# Nanobody mutations against molybdopterin converting factor subunit 1

This site on archaeal molybdopterin converting factor subunit 1 poses a problem of mixed chemistry. A binder must cover nonpolar side chains between a strand and a helix, pair with the strand's exposed backbone, and accommodate the acidic and amide groups around them.

Target: MLLKVKYFARFRELAGKGEEDFEVGDGINVLDLKKMILNDHPLLLSYESSMIVARNDNFARDEEYLRAGDEIDFFPPVSGG

Starting nanobody: EVQLQASGGGLVQAGGSLRLSCAASRSVSSDGLDGWYRQAPGKQRELVASIFPSGVTAYPDSVKGRFAISRDNAENTVYLQMNSLKPEDTAVYYCNTWLDVSLRFWGQGTQVTVSS

The two are predicted to dock like this:
Amino acid sequence: MLLKVKYFARFRELAGKGEEDFEVGDGINVLDLKKMILNDHPLLLSYESSMIVARNDNFARDEEYLRAGDEIDFFPPVSGG
Amino acid sequence: EVQLQASGGGLVQAGGSLRLSCAASRSVSSDGLDGWYRQAPGKQRELVASIFPSGVTAYPDSVKGRFAISRDNAENTVYLQMNSLKPEDTAVYYCNTWLDVSLRFWGQGTQVTVSS
Repeated sequence: MLLKVKYFARFRELAGKGEEDFEVGDGINVLDLKKMILNDHPLLLSYESSMIVARNDNFARDEEYLRAGDEIDFFPPVSGG
Repeated sequence: EVQLQASGGGLVQAGGSLRLSCAASRSVSSDGLDGWYRQAPGKQRELVASIFPSGVTAYPDSVKGRFAISRDNAENTVYLQMNSLKPEDTAVYYCNTWLDVSLRFWGQGTQVTVSS
């Protein structure tokens, strides 16, 4: 299946790109994708527990399974305050 | 402690194939996310293949349909089959395994050179 991954705010700088596409087999969830993204973009590692992940514009839970054509968005934590 | 050893690189003509191997000093791949990465001179390291503990694989568009990752847990070895090689695939290829944010292991790189 094809997935689109997008990085927002300073995550664009830390990942070195604003988006990328992956060909992925069936049967992975949001947590699996987070692990792959953190391994691919190690500057994001310190945000592993605090980053915000959205799947098709809704907050994503780790156990949600991915489907073809999904957009997965990665945001830094809400600051301040 | 885990040591990873990547091998199988070399010089190959464009359109050719190579199979890379990443052998671990002990069994770590059954529970970890294993991956192959490459870095060409003057470029950032990039992911070229991942295999999840479930056996599910993932590839970026740049190698889609040309590269295949596989794992032999009995041999503690992860493979990368590279087909239809292009000069832009020239790079040092690295393997890693990641058990969690604090347990990441990298192997030595193996040079792949694709001539036109």

Numbering is sequential along each chain and follows no antibody scheme. All structures and effects came from comparing computed models of the complex, and none was measured.

In the starting model, the nanobody's CDR2 lay along target E23 to G25, while binder L33, L47, S50, F52 and A58 surrounded target M36. Binder Y37 and N96 hydrogen-bonded to target N39, and CDR3 reached target L45.

## 1. Serine 54

S to N at position 54, in CDR2, improved predicted binding. The serine had made no steady contact, whereas the asparagine hydrogen-bonded to the backbone of target G27. Its slightly longer reach probably brought a polar group within range of that loop. This variant became the running best.

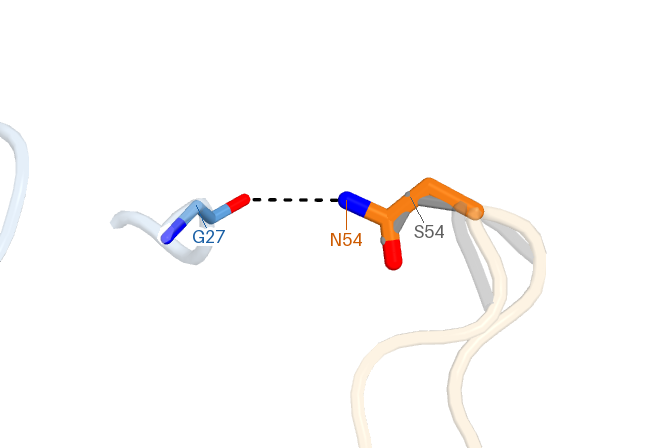
S to N at position 54 beside target G27, with the old side chain gray, the new one orange and target residues blue. Dashes in these pictures mark polar contacts in a single prediction; the description keeps to bonds found in a majority of the models.

## 2. Asparagine 54

N to W at position 54 caused a large predicted loss. The asparagine had bonded to target G27, and with tryptophan no reliable pose emerged. A bulky indole may not have fitted where a small amide met the backbone.

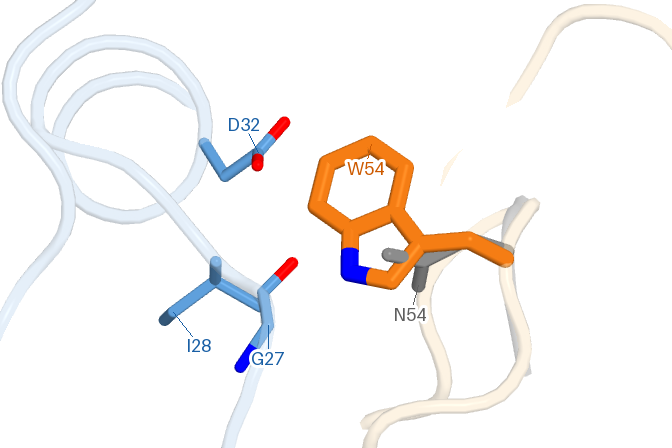
N to W at position 54, laid onto the earlier pose, with target G27, I28 and D32.

## 3. Phenylalanine 52

With F to Y at position 52, in CDR2, the nanobody was predicted to bind far worse. The phenylalanine had rested against target I28, D32 and M36, but the variant could not be placed confidently. Tyrosine adds only a hydroxyl, suggesting little tolerance for extra length or polarity here.

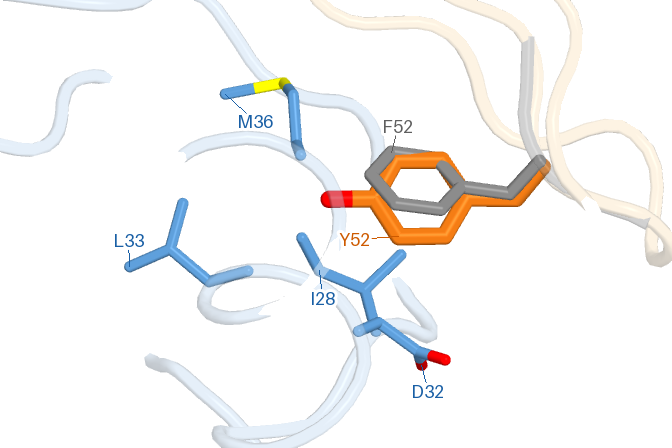
F to Y at position 52, laid onto the earlier pose, with target I28, D32, L33 and M36.

## 4. Leucine 33 and tyrosine 59

L to F at position 33, in CDR1, and Y to H at position 59, in CDR2, together reduced predicted binding. Residue 33 kept target M36 but traded K35 for N39. The histidine retained the backbone hydrogen bond to target E23 and also packed against that residue, while binder K64 lost its contact with it. Either rearrangement could have been responsible.

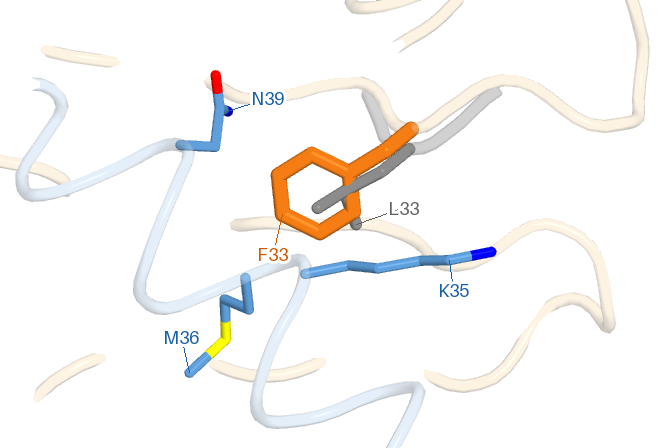
L to F at position 33, with target K35, M36 and N39.

## 5. Phenylalanine 52

F to R at position 52 was expected to hurt severely. The ring's packing against target I28, D32 and M36 gave way to an uncertain pose. Although D32 offered a possible salt bridge, a flexible, charged side chain was probably a poor cover for its nonpolar neighbours.

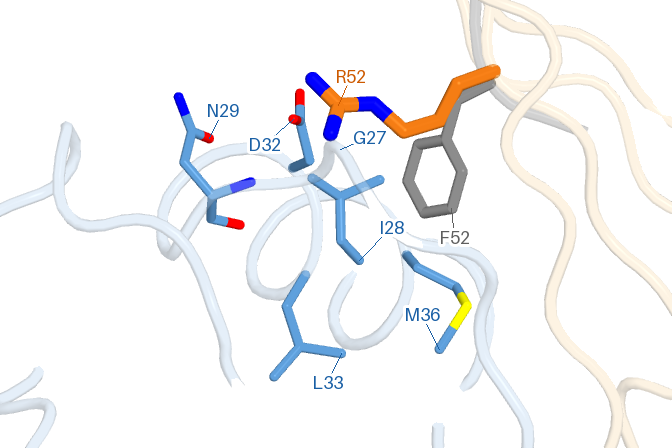
R replacing F at position 52, laid onto the earlier pose, with target G27, I28, N29, D32, L33 and M36.

## 6. Alanine 58

A to G at position 58, in CDR2, sharply reduced predicted binding. The alanine had touched target V24 and M36, and without its methyl group no dependable pose was found. Glycine may have left a cavity, or loosened the backbone between binder T57 and Y59, both of which bonded to the target's backbone.

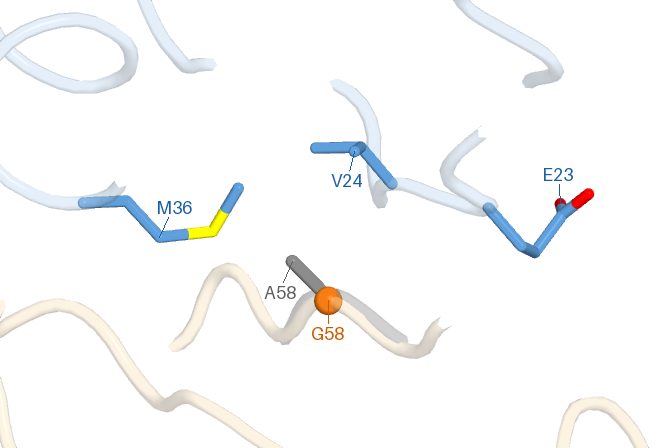
A to G at position 58, laid onto the earlier pose, with target E23, V24 and M36.

## 7. Tryptophan 98

W to M at position 98, in CDR3, gave a large predicted gain. The tryptophan had contacted target K35, L38, N39 and L45, and the methionine kept only K35 and N39. Meanwhile, binder V101 regained the contacts with target L45 and E48 seen in the starting design. The slimmer, more flexible side chain may have let CDR3 settle against the helices. This variant became the running best.

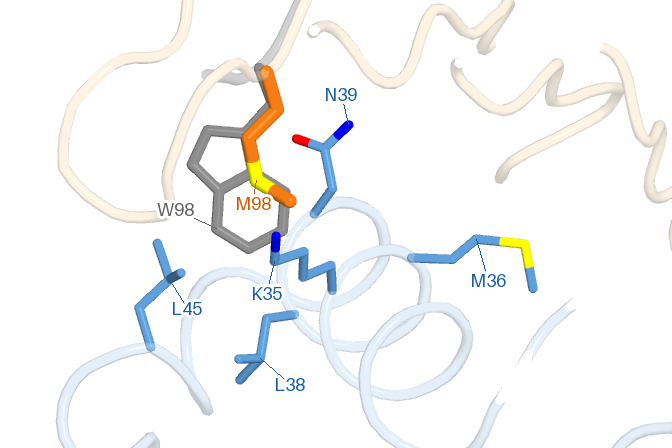
W to M at position 98, with target K35, M36, L38, N39 and L45.

## 8. Valine 101

V to T at position 101, in CDR3, left predicted binding essentially unchanged. Threonine kept valine's contacts with target L45 and E48, reached L38 and added a hydrogen bond to E48. That bond may only have repaid the cost of removing water from the polar groups. The running best kept valine.

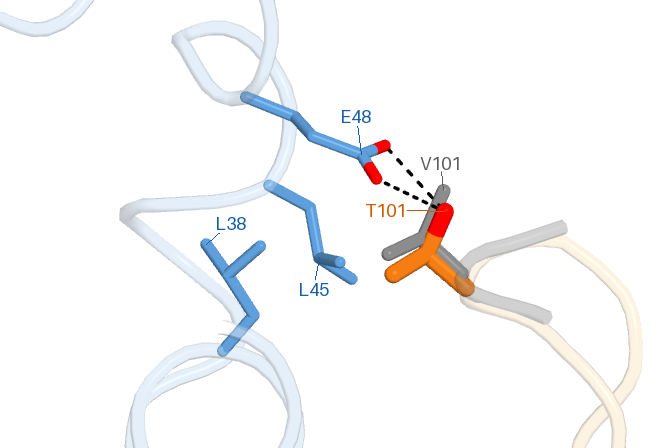
V to T at position 101, with target L38, L45 and E48.

## 9. Arginine 104

After R to N at position 104, in CDR3, predicted binding was about the same. Both residues hydrogen-bonded to target N39, so arginine's length and charge appeared dispensable. The mutation was not adopted at this step.

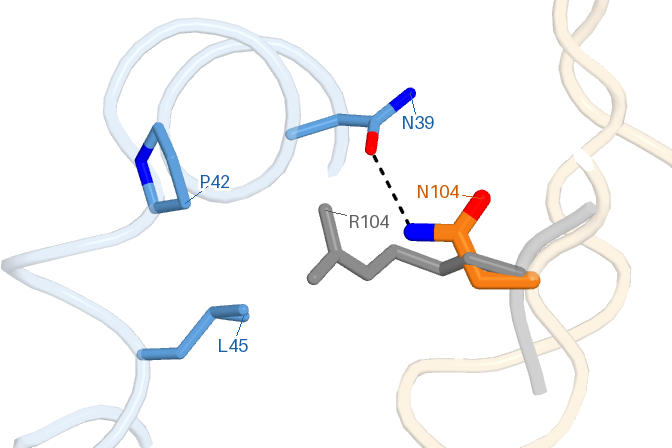
R to N at position 104, with target N39, P42 and L45.

## 10. Serine 29 and arginine 104

S to F at position 29, in CDR1, combined with R to N at position 104, improved predicted binding. Residue 104 again kept its bond to target N39, and neither residue at 29 touched the target steadily. Since the change at 104 had been neutral alone, the gain pointed to F29 or to the combination, though the contacts did not explain it. Both mutations entered the running best.

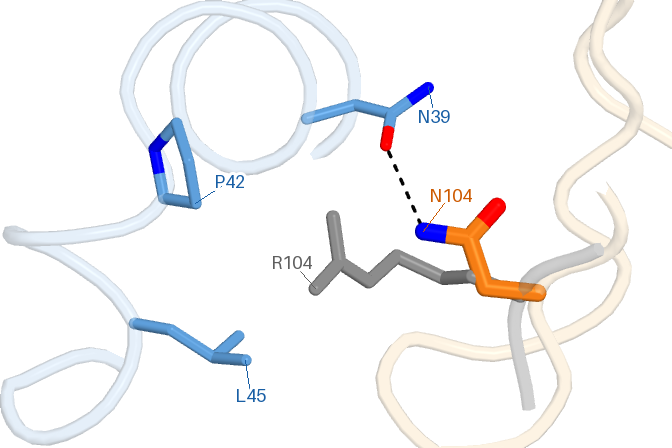
R to N at position 104, shown in the double mutant with target N39, P42 and L45.

## 11. Asparagines 96 and 104

N to A at position 96 and N to D at position 104, both in CDR3, produced a large predicted loss. Both asparagines had hydrogen-bonded to target N39, and the variant had no trustworthy pose. Alanine removed one polar side chain, while aspartate replaced a donor with a negative charge near an acidic surface. Their effects could not be separated.

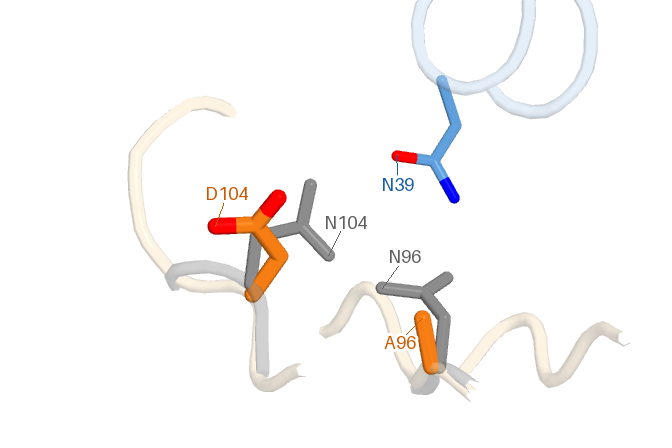
N to A at position 96 and N to D at position 104, laid onto the earlier pose, with target N39.

## 12. Serine 50

S to F at position 50, in CDR2, was predicted to bind much worse. Phenylalanine touched target M36 as serine had, but binder L33 lost its contact with M36, and binder D61 came close to the like charge of target D21. The ring probably crowded the space around the methionine and shifted the interface.

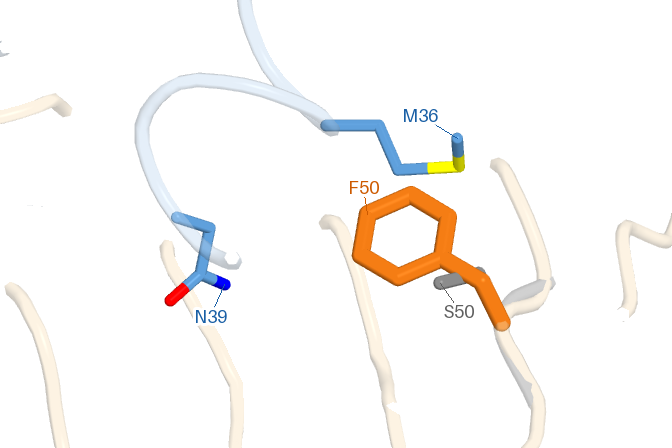
S to F at position 50, with target M36 and N39.

## 13. Phenylalanine 52

F to M at position 52 greatly reduced predicted binding, leaving no confident placement. Methionine is nonpolar too, so hydrophobicity alone seemed insufficient. The fit against target I28, D32 and M36 probably depended on the flat, rigid ring.

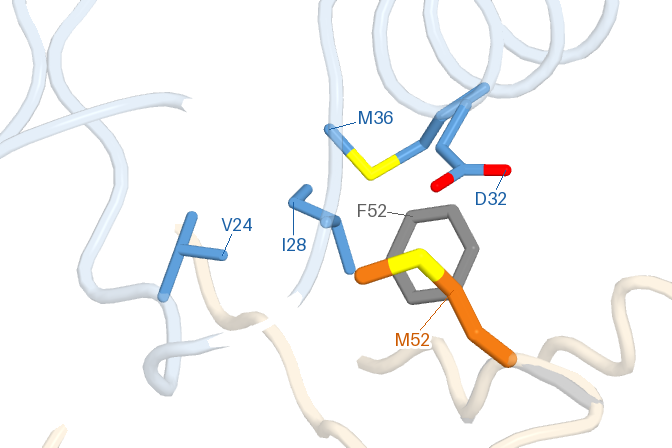
F to M at position 52, laid onto the earlier pose, with target V24, I28, D32 and M36.

## 14. Alanine 58 and asparagine 96

A to S at position 58 with N to D at position 96 was expected to hurt badly. The original residues had packed against target V24 and M36 and bonded to N39, respectively, and the variant's pose was unresolved. A hydroxyl in a nonpolar niche, a carboxylate in place of an amide, or both could have caused the loss.

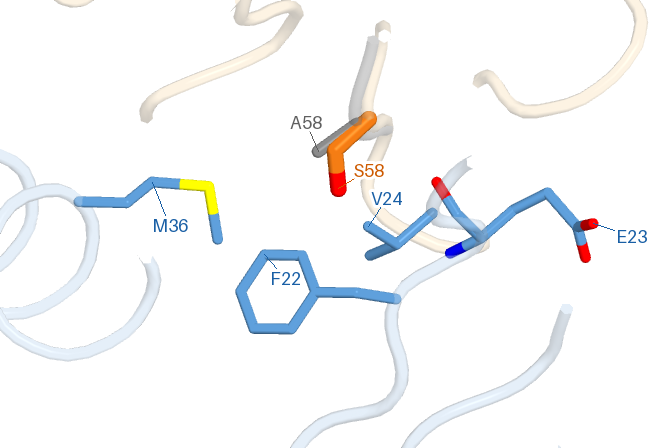
A to S at position 58, laid onto the earlier pose, with target F22, E23, V24 and M36.

## 15. Leucine 33 and phenylalanine 52

L to I at position 33 and F to Q at position 52 brought a steep predicted loss. Both original residues had helped enclose target M36, and no reliable pose remained. Losing the ring was a plausible cause, given the earlier results at 52, but isoleucine's different branching may have contributed.

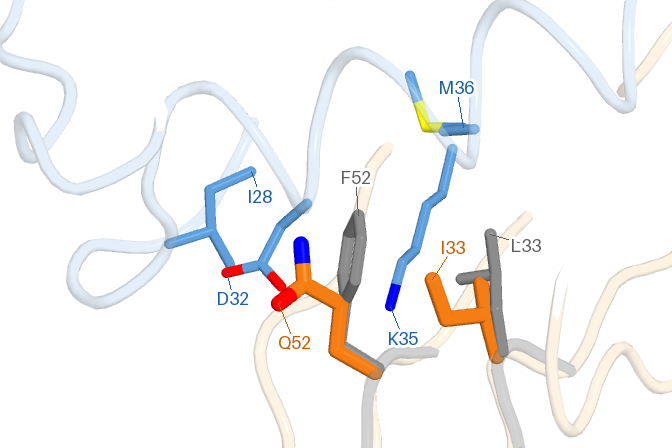
L to I at position 33 and F to Q at position 52, laid onto the earlier pose, with target I28, D32, K35 and M36.

## 16. Phenylalanine 52

With F to K at position 52, predicted binding was far worse, and the complex could not be modelled confidently. As with arginine, any attraction to target D32 apparently failed to replace the ring's packing against I28 and M36.

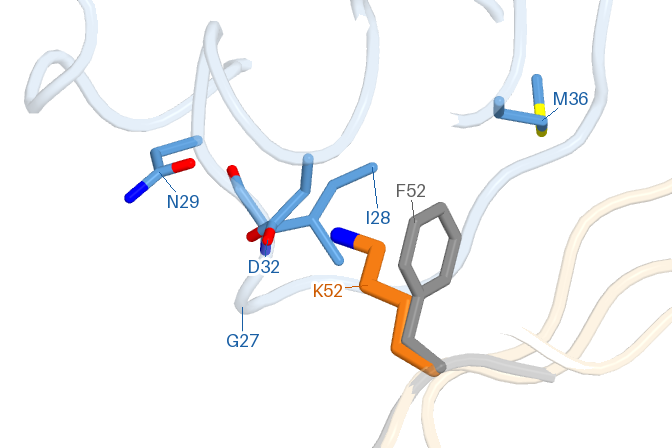
F to K at position 52, laid onto the earlier pose, with target G27, I28, N29, D32 and M36.

## What this target wants

The best design was variant 10, carrying S to F at 29, S to N at 54, W to M at 98 and R to N at 104. Its interface was modelled confidently, and it was predicted to bind far better than the start.

Final nanobody: EVQLQASGGGLVQAGGSLRLSCAASRSVFSDGLDGWYRQAPGKQRELVASIFPNGVTAYPDSVKGRFAISRDNAENTVYLQMNSLKPEDTAVYYCNTMLDVSLNFWGQGTQVTVSS

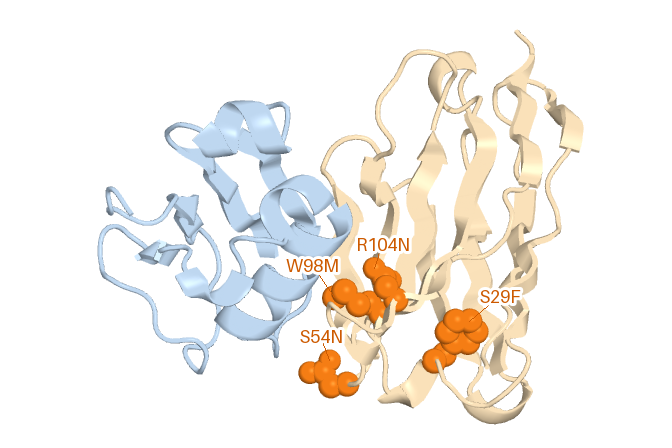
The final complex, with the target pale blue, the binder pale orange and the side chains that differ from the start as orange spheres.

The predictions favored a close fit around target M36, with phenylalanine at binder position 52, a small residue at 50 and alanine at 58. Binder L33 and L47 completed that enclosure. Alongside it, binder T57, Y59 and D61 paired with the backbone of target G25, E23 and D21, and asparagine at 54 reached G27.

Target N39 was met by hydrogen bonds from binder Y37, N96 and N104, with arginine serving about equally at 104. Methionine was favored over tryptophan at 98, while 101 accepted valine or threonine. F29 belonged to the best combination without a clear role.

The predictions argued against every tested replacement of F52, bulky rings at 50 or 54, and glycine at 58. Aspartate at 96 or 104 also warranted caution, although each was tested only alongside another mutation.